# Side-chain swaps in a minibinder against a Clostridium SnoaL-like protein

The site on this SnoaL-like domain-containing protein from Clostridium posed a mixed chemical problem. Its strands presented valine, isoleucine and aromatic side chains right beside acidic ones, so a binder had to cover greasy surface while accommodating nearby charges.

Target sequence: MKEREEVIKEYFNSWVIRDESVLEKVFEEDIMYIECYGPAYKGIGQVKKWVTEWYKHGRVIVWNINEFVHNERYSICDWYFECEYDGKLDGFNGVSWIEFSERNKIIKLREYQSKVPNYFPYDTK

Starting minibinder, 77 residues: GEEERLRRIREERRRVQIRIEDTREGLRFVEENEEEAIRSGEATPEELRAYDRIKRKLRWILFQLEAEDRRLEAELQ

In silico complex, binder last:
Amino acid sequence: MKEREEVIKEYFNSWVIRDESVLEKVFEEDIMYIECYGPAYKGIGQVKKWVTEWYKHGRVIVWNINEFVHNERYSICDWYFECEYDGKLDGFNGVSWIEFSERNKIIKLREYQSKVPNYFPYDTK
Amino acid sequence: GEEERLRRIREERRRVQIRIEDTREGLRFVEENEEEAIRSGEATPEELRAYDRIKRKLRWILFQLEAEDRRLEAELQ
Repeated sequence: MKEREEVIKEYFNSWVIRDESVLEKVFEEDIMYIECYGPAYKGIGQVKKWVTEWYKHGRVIVWNINEFVHNERYSICDWYFECEYDGKLDGFNGVSWIEFSERNKIIKLREYQSKVPNYFPYDTK
Repeated sequence: GEEERLRRIREERRRVQIRIEDTREGLRFVEENEEEAIRSGEATPEELRAYDRIKRKLRWILFQLEAEDRRLEAELQ
């Protein structure tokens, strides 16, 4: 479990420090990466292509993990993500569901997220 | 003009509605994972509390997306 947490933390941090070499260390070659609403990336080649393209537009400021839960093959974590993308600050609260191979590499990752700031529909004004 | 604005709002609404459905499915999946952990006898009290916190986070995400959908609906009126 601690080894899995370190793999996930290393992956998240790789975006903050822009260290793409981490991707081959933490992902299986046949990784399935599913972003919330829309794109999915099949295999590490597509993940690398996505990361490279994203960096042309953005910079990750933070990706902080709050909690983990684990079972035999899966880990789930919640997080806060903040970036500058196309010159604008964006923030997201999210959850990742992460499946591990027998080698303790990430083989499937699915994200759920909502954008900040929070909308408060019942505030008067 | 106004028709293009409304078209863009409708497109954004559809995207938000897809995210709502995906998040509901994700919540069900976390609930299933928790049930399996309980049934197997492997869930500790701390793990059950962590599941509860993550479920609350997903419910909050869903609430925010649903609120965004209502906000966009109001812009169409």

Two binder helices lay against the site, and each mutant was built on the running best and compared with it. All structures and binding outcomes here were computed, and none was measured experimentally.

## F to V at position 63

Against the running best, the mutant with F to V at position 63 was predicted to bind indistinguishably and was not kept. On the binder's second helix, F63 had rested against target P121 and Y122, whereas valine made no lasting contact. Binder I18 and R71 also lost contacts, suggesting that these interactions contributed little.

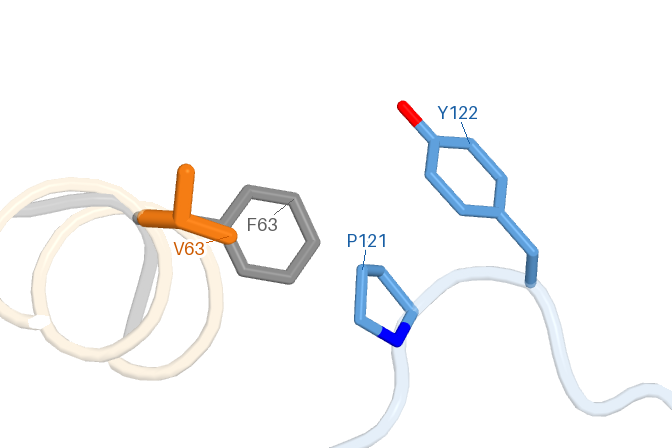
F to V at position 63 near target P121 and Y122, with the old side chain gray, the new one orange and target residues blue. In every panel, a dashed line is a polar contact in that particular model; the description keeps to bonds found in a majority of the models.

## R to S at position 15

The computed outcome of R to S at position 15 was no real change in binding, and the swap was dropped. Both side chains, on the first helix, only grazed target Y37, so there was probably little interaction to lose.

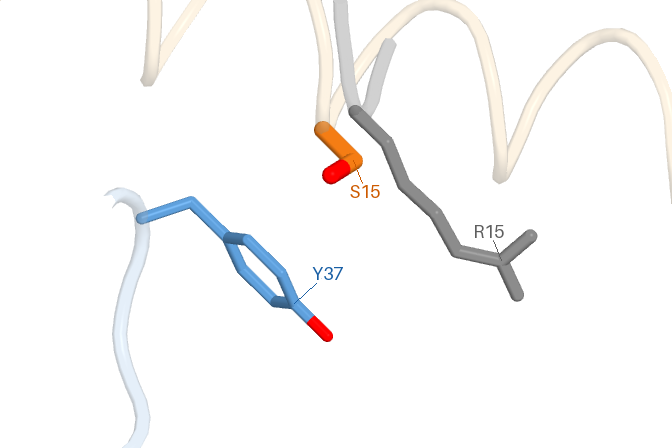
R to S at position 15 beside target Y37.

## Q to V at position 64 and L to N at position 65

With Q to V at position 64 and L to N at position 65, predicted affinity worsened, and the pair was discarded. Binder Q64 had touched target N118 and hydrogen-bonded to the Y119 backbone, while L65 brushed Q113 and S114. Valine's side chain could not make that bond, but the mutant could not be placed reliably on the target, leaving the cause uncertain.

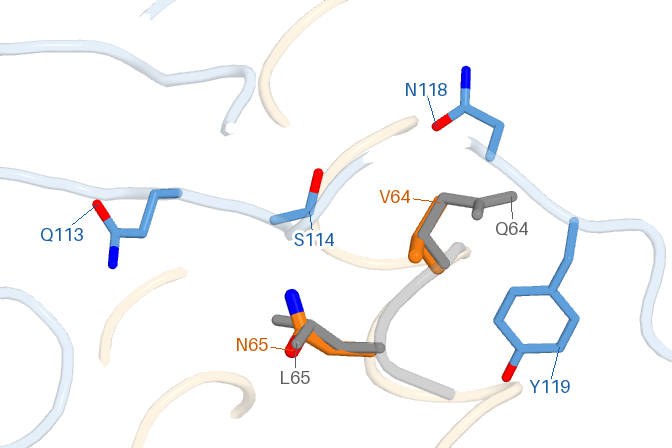
Q to V at position 64 and L to N at position 65, with target Q113, S114, N118 and Y119.

## N to M at position 33

In the modelled complex, N to M at position 33 greatly enhanced affinity, and this mutant became the running best. On the first helix, N33 had hydrogen-bonded to target N71. Methionine instead lay against target V69, H70, N71 and I76. Its flexible, nonpolar chain probably gained more by covering valine and isoleucine than the hydrogen bond had supplied.

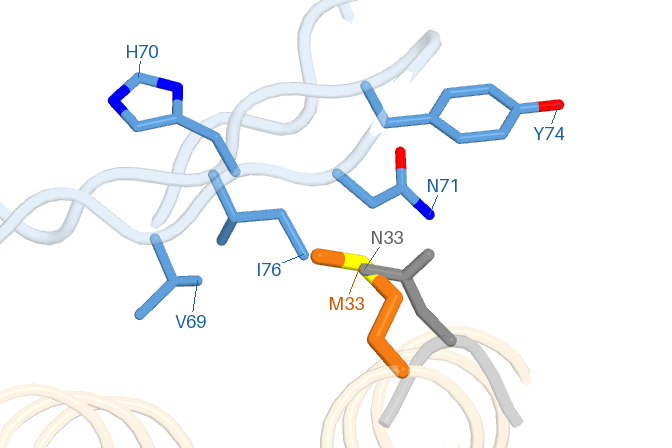
N to M at position 33 among target V69, H70, N71, Y74 and I76.

## A to W at position 67

Once A to W at position 67 was introduced, the predicted interaction persisted essentially unaltered, and alanine stayed. Binder A67 had sat against target Y119 and P121. Tryptophan offered far more surface but formed no stable contact with the target.

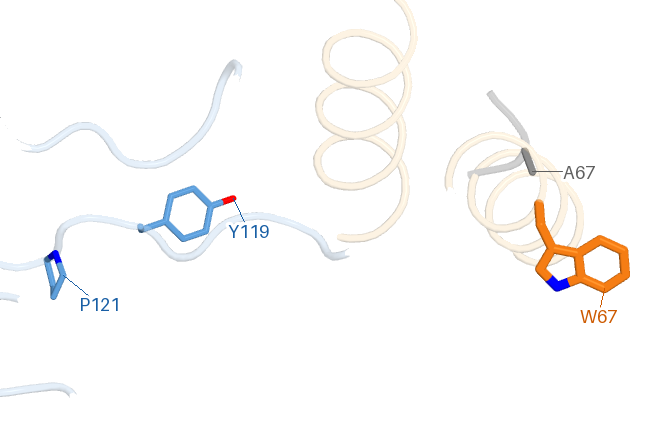
A to W at position 67 near target Y119 and P121.

## Y to F at position 51

Y to F at position 51 tied with the running best in computed binding and was not adopted. Either ring, on the second helix, leaned on target V69, suggesting that the tyrosine hydroxyl was dispensable.

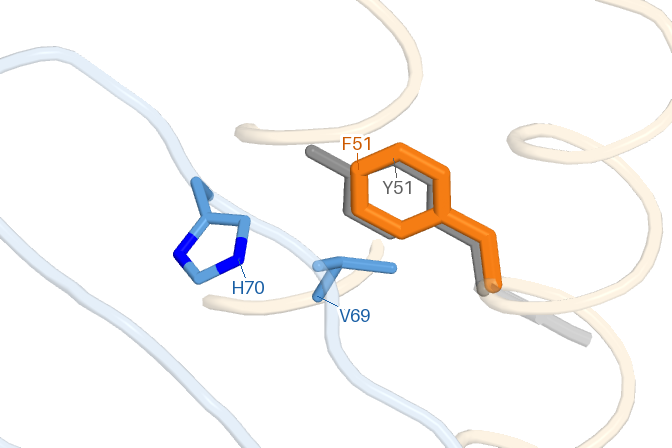
Y to F at position 51 beside target V69 and H70.

## F to L at position 29 and A to L at position 50

The mutant with F to L at position 29 and A to L at position 50 was predicted to bind less well than the running best and was set aside. Binder F29 had met target Y74 and W97, but leucine retained only W97. Binder L50 added target V69 to alanine's contact with E67. Either the lost aromatic contact or extra bulk near the glutamate could have been responsible.

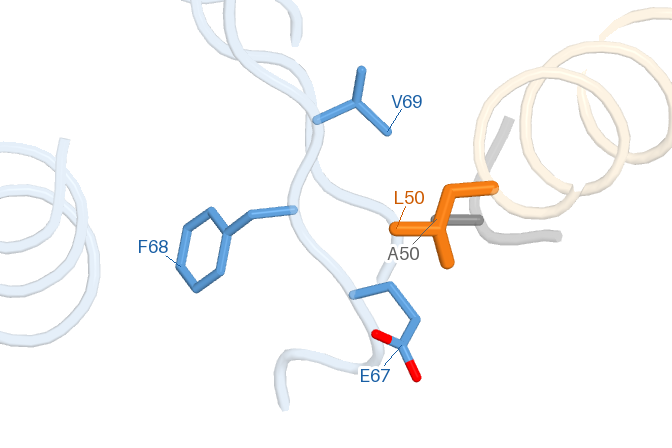
A to L at position 50 with target E67, F68 and V69.

## K to Y at position 57 and A to R at position 67

The outcome of K to Y at position 57 with A to R at position 67 was a predicted loss of binding, so neither was kept. Binder K57 had formed a salt bridge with target D78 and a hydrogen bond to the W79 backbone. Tyrosine lost both but still touched D78, N93 and V95, while binder R53 picked up a bridge to D78. Binder R67 lost alanine's contacts with target Y119 and P121. The cost could not be assigned to either swap alone.

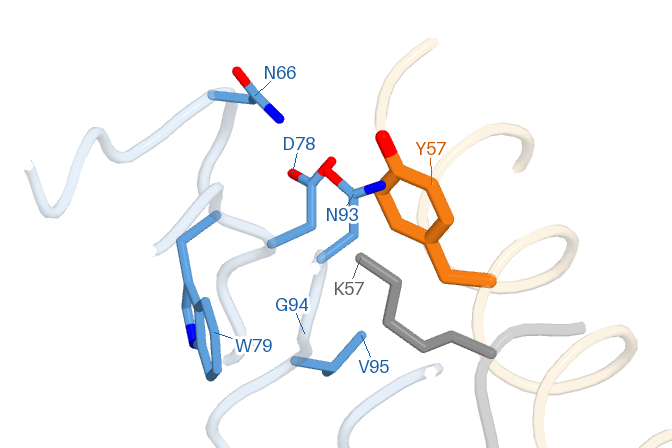
K to Y at position 57 near target D78, W79, N93 and V95.

## A to Y at position 67 and R to L at position 71

With A to Y at position 67 and R to L at position 71, computed affinity was maintained, and the running best stood. Binder Y67 kept alanine's contacts with target Y119 and P121, and L71 settled against Y119, which arginine had only skimmed. More hydrophobic surface at this end of the second helix apparently bought little.

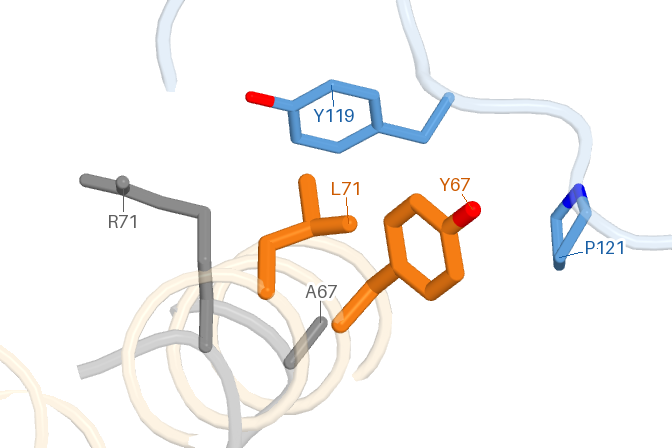
A to Y at position 67 and R to L at position 71, with target Y119 and P121.

## A to N at position 50 and I to T at position 61

Together, A to N at position 50 and I to T at position 61 reduced modelled affinity and were rejected. Binder N50 stayed against target E67 and hydrogen-bonded to the F68 backbone. Binder T61 bonded to the target's Q113 backbone and still touched Q113 and S114, but lost isoleucine's contact with Y112. The new bonds may not have repaid the cost of stripping water from polar groups, though the swaps were not separated.

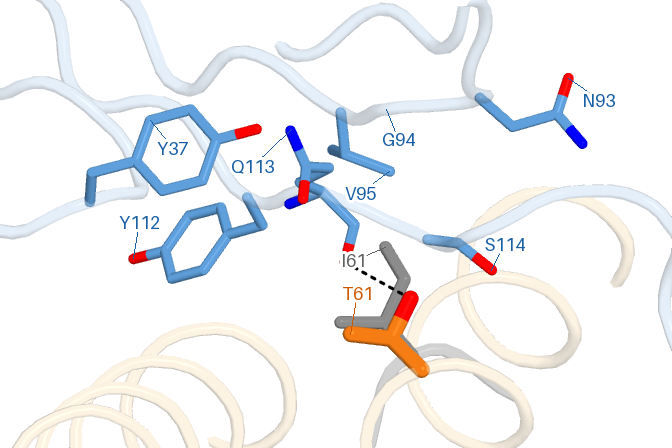
I to T at position 61 near target Y112, Q113 and S114.

## I to Y at position 61

Once I to Y at position 61 was introduced, the predicted interaction weakened, so isoleucine stayed. Tyrosine left target Y112 and Q113 for N93, G94 and V95, kept S114, and hydrogen-bonded to the G94 backbone. Like threonine, it gained a hydrogen bond and lost Y112, suggesting that isoleucine's nonpolar fit mattered more.

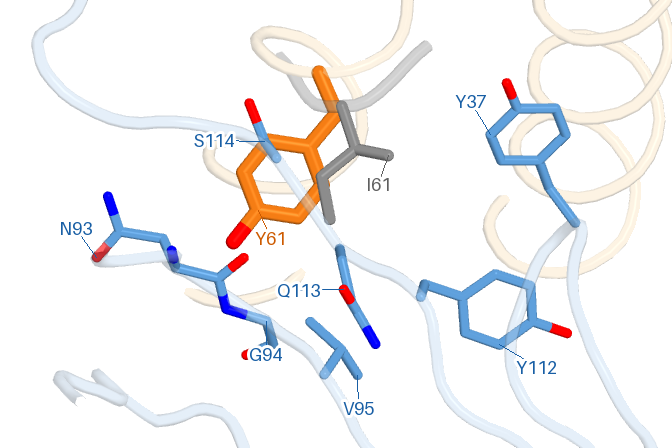
I to Y at position 61 among target N93, G94, V95, Y112, Q113 and S114.

## M to R at position 33 and L to M at position 65

M to R at position 33 with L to M at position 65 left the running best with a large predicted advantage, and both were dropped. Binder M33 had covered target V69, H70, N71 and I76, and L65 had touched Y37. A charge on methionine's largely nonpolar patch was a plausible culprit, but the paired swaps and the lack of a trustworthy modelled complex left this unproven.

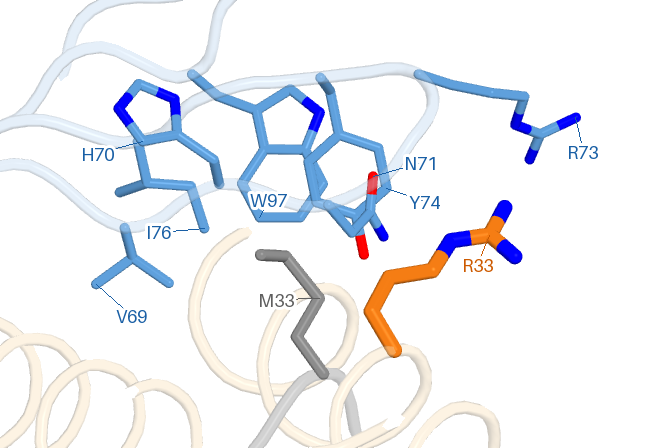
M to R at position 33 near target V69, H70, N71 and I76.

## T to V at position 23

The mutant with T to V at position 23 matched the running best in predicted binding and was not retained. These similarly shaped side chains both met target Y112 from the first helix, so the hydroxyl seemed unimportant.

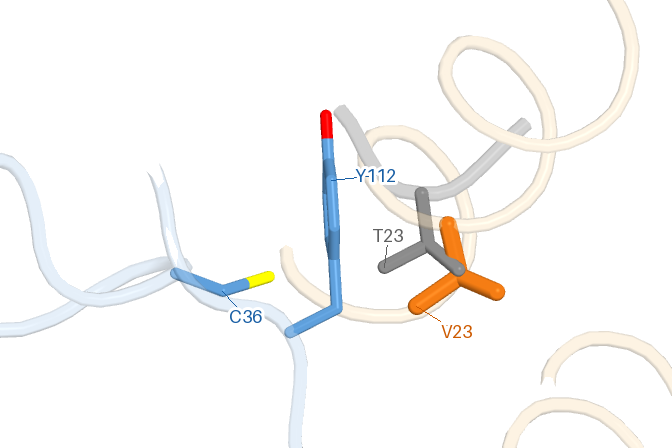
T to V at position 23 with target C36 and Y112.

## F to V at position 29

The outcome of F to V at position 29 was a large predicted gain in binding, making this mutant the running best. Both residues touched target Y74 and W97, so the contacts did not explain the gain. Compact valine may have let the first helix seat better while retaining Y74, which leucine had lost in the earlier double mutant.

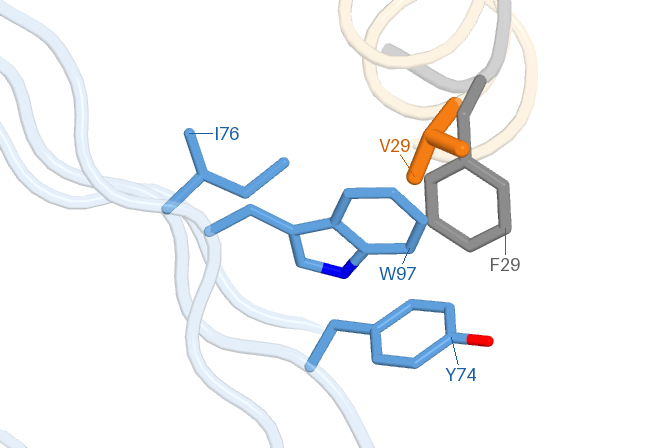
F to V at position 29 beside target Y74, I76 and W97.

## L to V at position 58

With L to V at position 58, computed affinity worsened, and leucine stayed. From the second helix, L58 had spanned target V95 and Y112, whereas valine touched V95 and W97. The shorter side chain probably could not reach Y112, and it was also less suited to a helix.

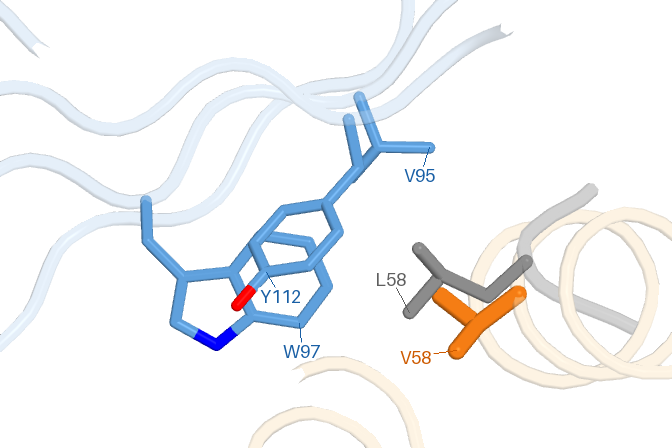
L to V at position 58 among target V95, W97 and Y112.

## R to E at position 19 and K to A at position 57

R to E at position 19 with K to A at position 57 enhanced modelled affinity, and both entered the running best. Binder E19 kept arginine's contacts with target C36 and Y37, but its hydrogen bond went to the backbone of Y37 instead of K115. Binder A57 gave up lysine's salt bridge to target D78 and only brushed V95. Binder R53 lost its bridge to target E67 and moved against N66 and D78, while binder E25 reached W97. Removing lysine may have made room for R53, but neither swap could be credited alone.

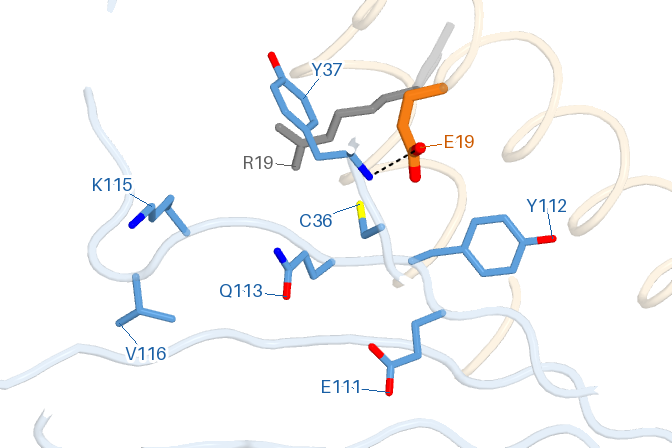
R to E at position 19 near target C36, Y37 and K115.

## R to M at position 15

Once R to M at position 15 was introduced, predicted binding held level, and the swap was not kept. Arginine had made no persistent contact, whereas methionine reached target Y37, as did binder L65. These added contacts apparently counted for little.

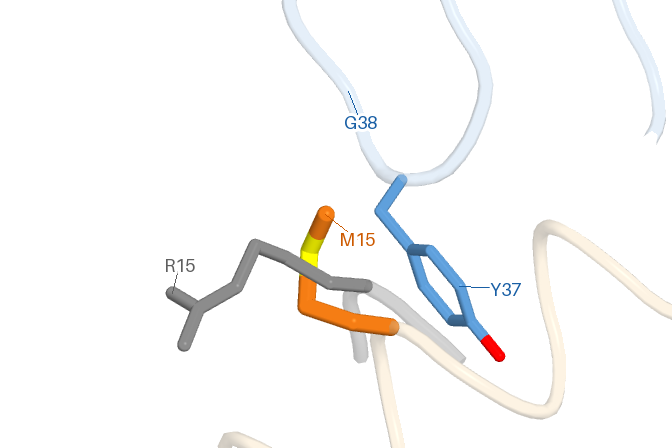
R to M at position 15 near target Y37 and G38.

## D to S at position 22

D to S at position 22 tied with the running best in computed binding and was not adopted. Both binder residues shared a backbone hydrogen bond with target Y112. Serine added a bond to target R110, which perhaps merely replaced bonds to water.

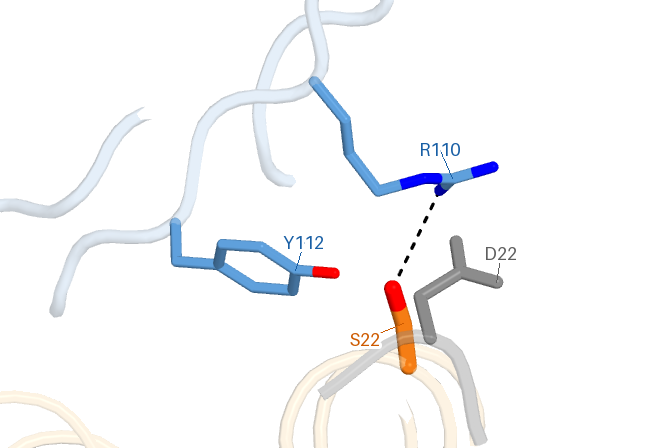
D to S at position 22 with target R110 and Y112.

## The final design and the target's preferences

The best design carried R to E at position 19, F to V at position 29, N to M at position 33 and K to A at position 57. It was predicted to bind far better than the start, with a confidently modelled interface.

Final sequence: GEEERLRRIREERRRVQIEIEDTREGLRVVEEMEEEAIRSGEATPEELRAYDRIKRALRWILFQLEAEDRRLEAELQ

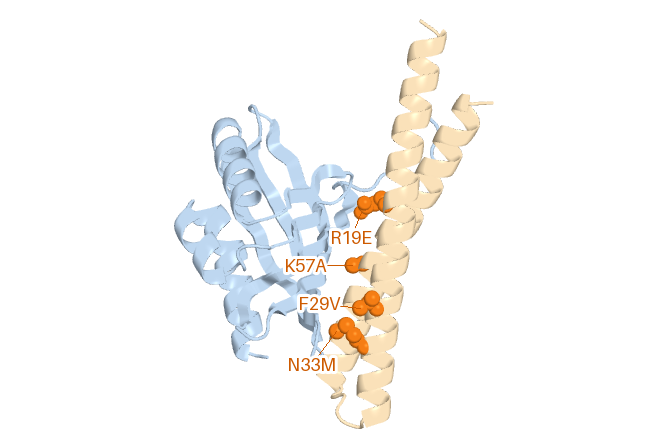
The whole final complex, with the target pale blue, the binder pale orange and side chains differing from the start as orange spheres.

The predictions favored well-fitted nonpolar side chains across the target's strands. The clearest preferences were flexible methionine at binder position 33, over target V69 and I76, and compact valine at 29, against Y74 and W97. On the second helix, they favored leucine at 58 and isoleucine at 61, both reaching target Y112. Binder V30 and I54 also covered target I76, and binder R53 paired with target D78, though none of these was varied. Glutamate at 19 and alanine at 57 were supported only as a pair.

Binder positions 15, 22, 23, 51 and 63 tolerated the swaps tried, and aromatic bulk at 67 brought no predicted benefit. The predictions argued against shortening L58 or trading the fit of I61 for a hydrogen bond. Less certainly, since the evidence came from paired swaps, they discouraged a charge at 33, larger residues at 50, tyrosine at 57 with arginine at 67, and replacing Q64 and L65 with valine and asparagine.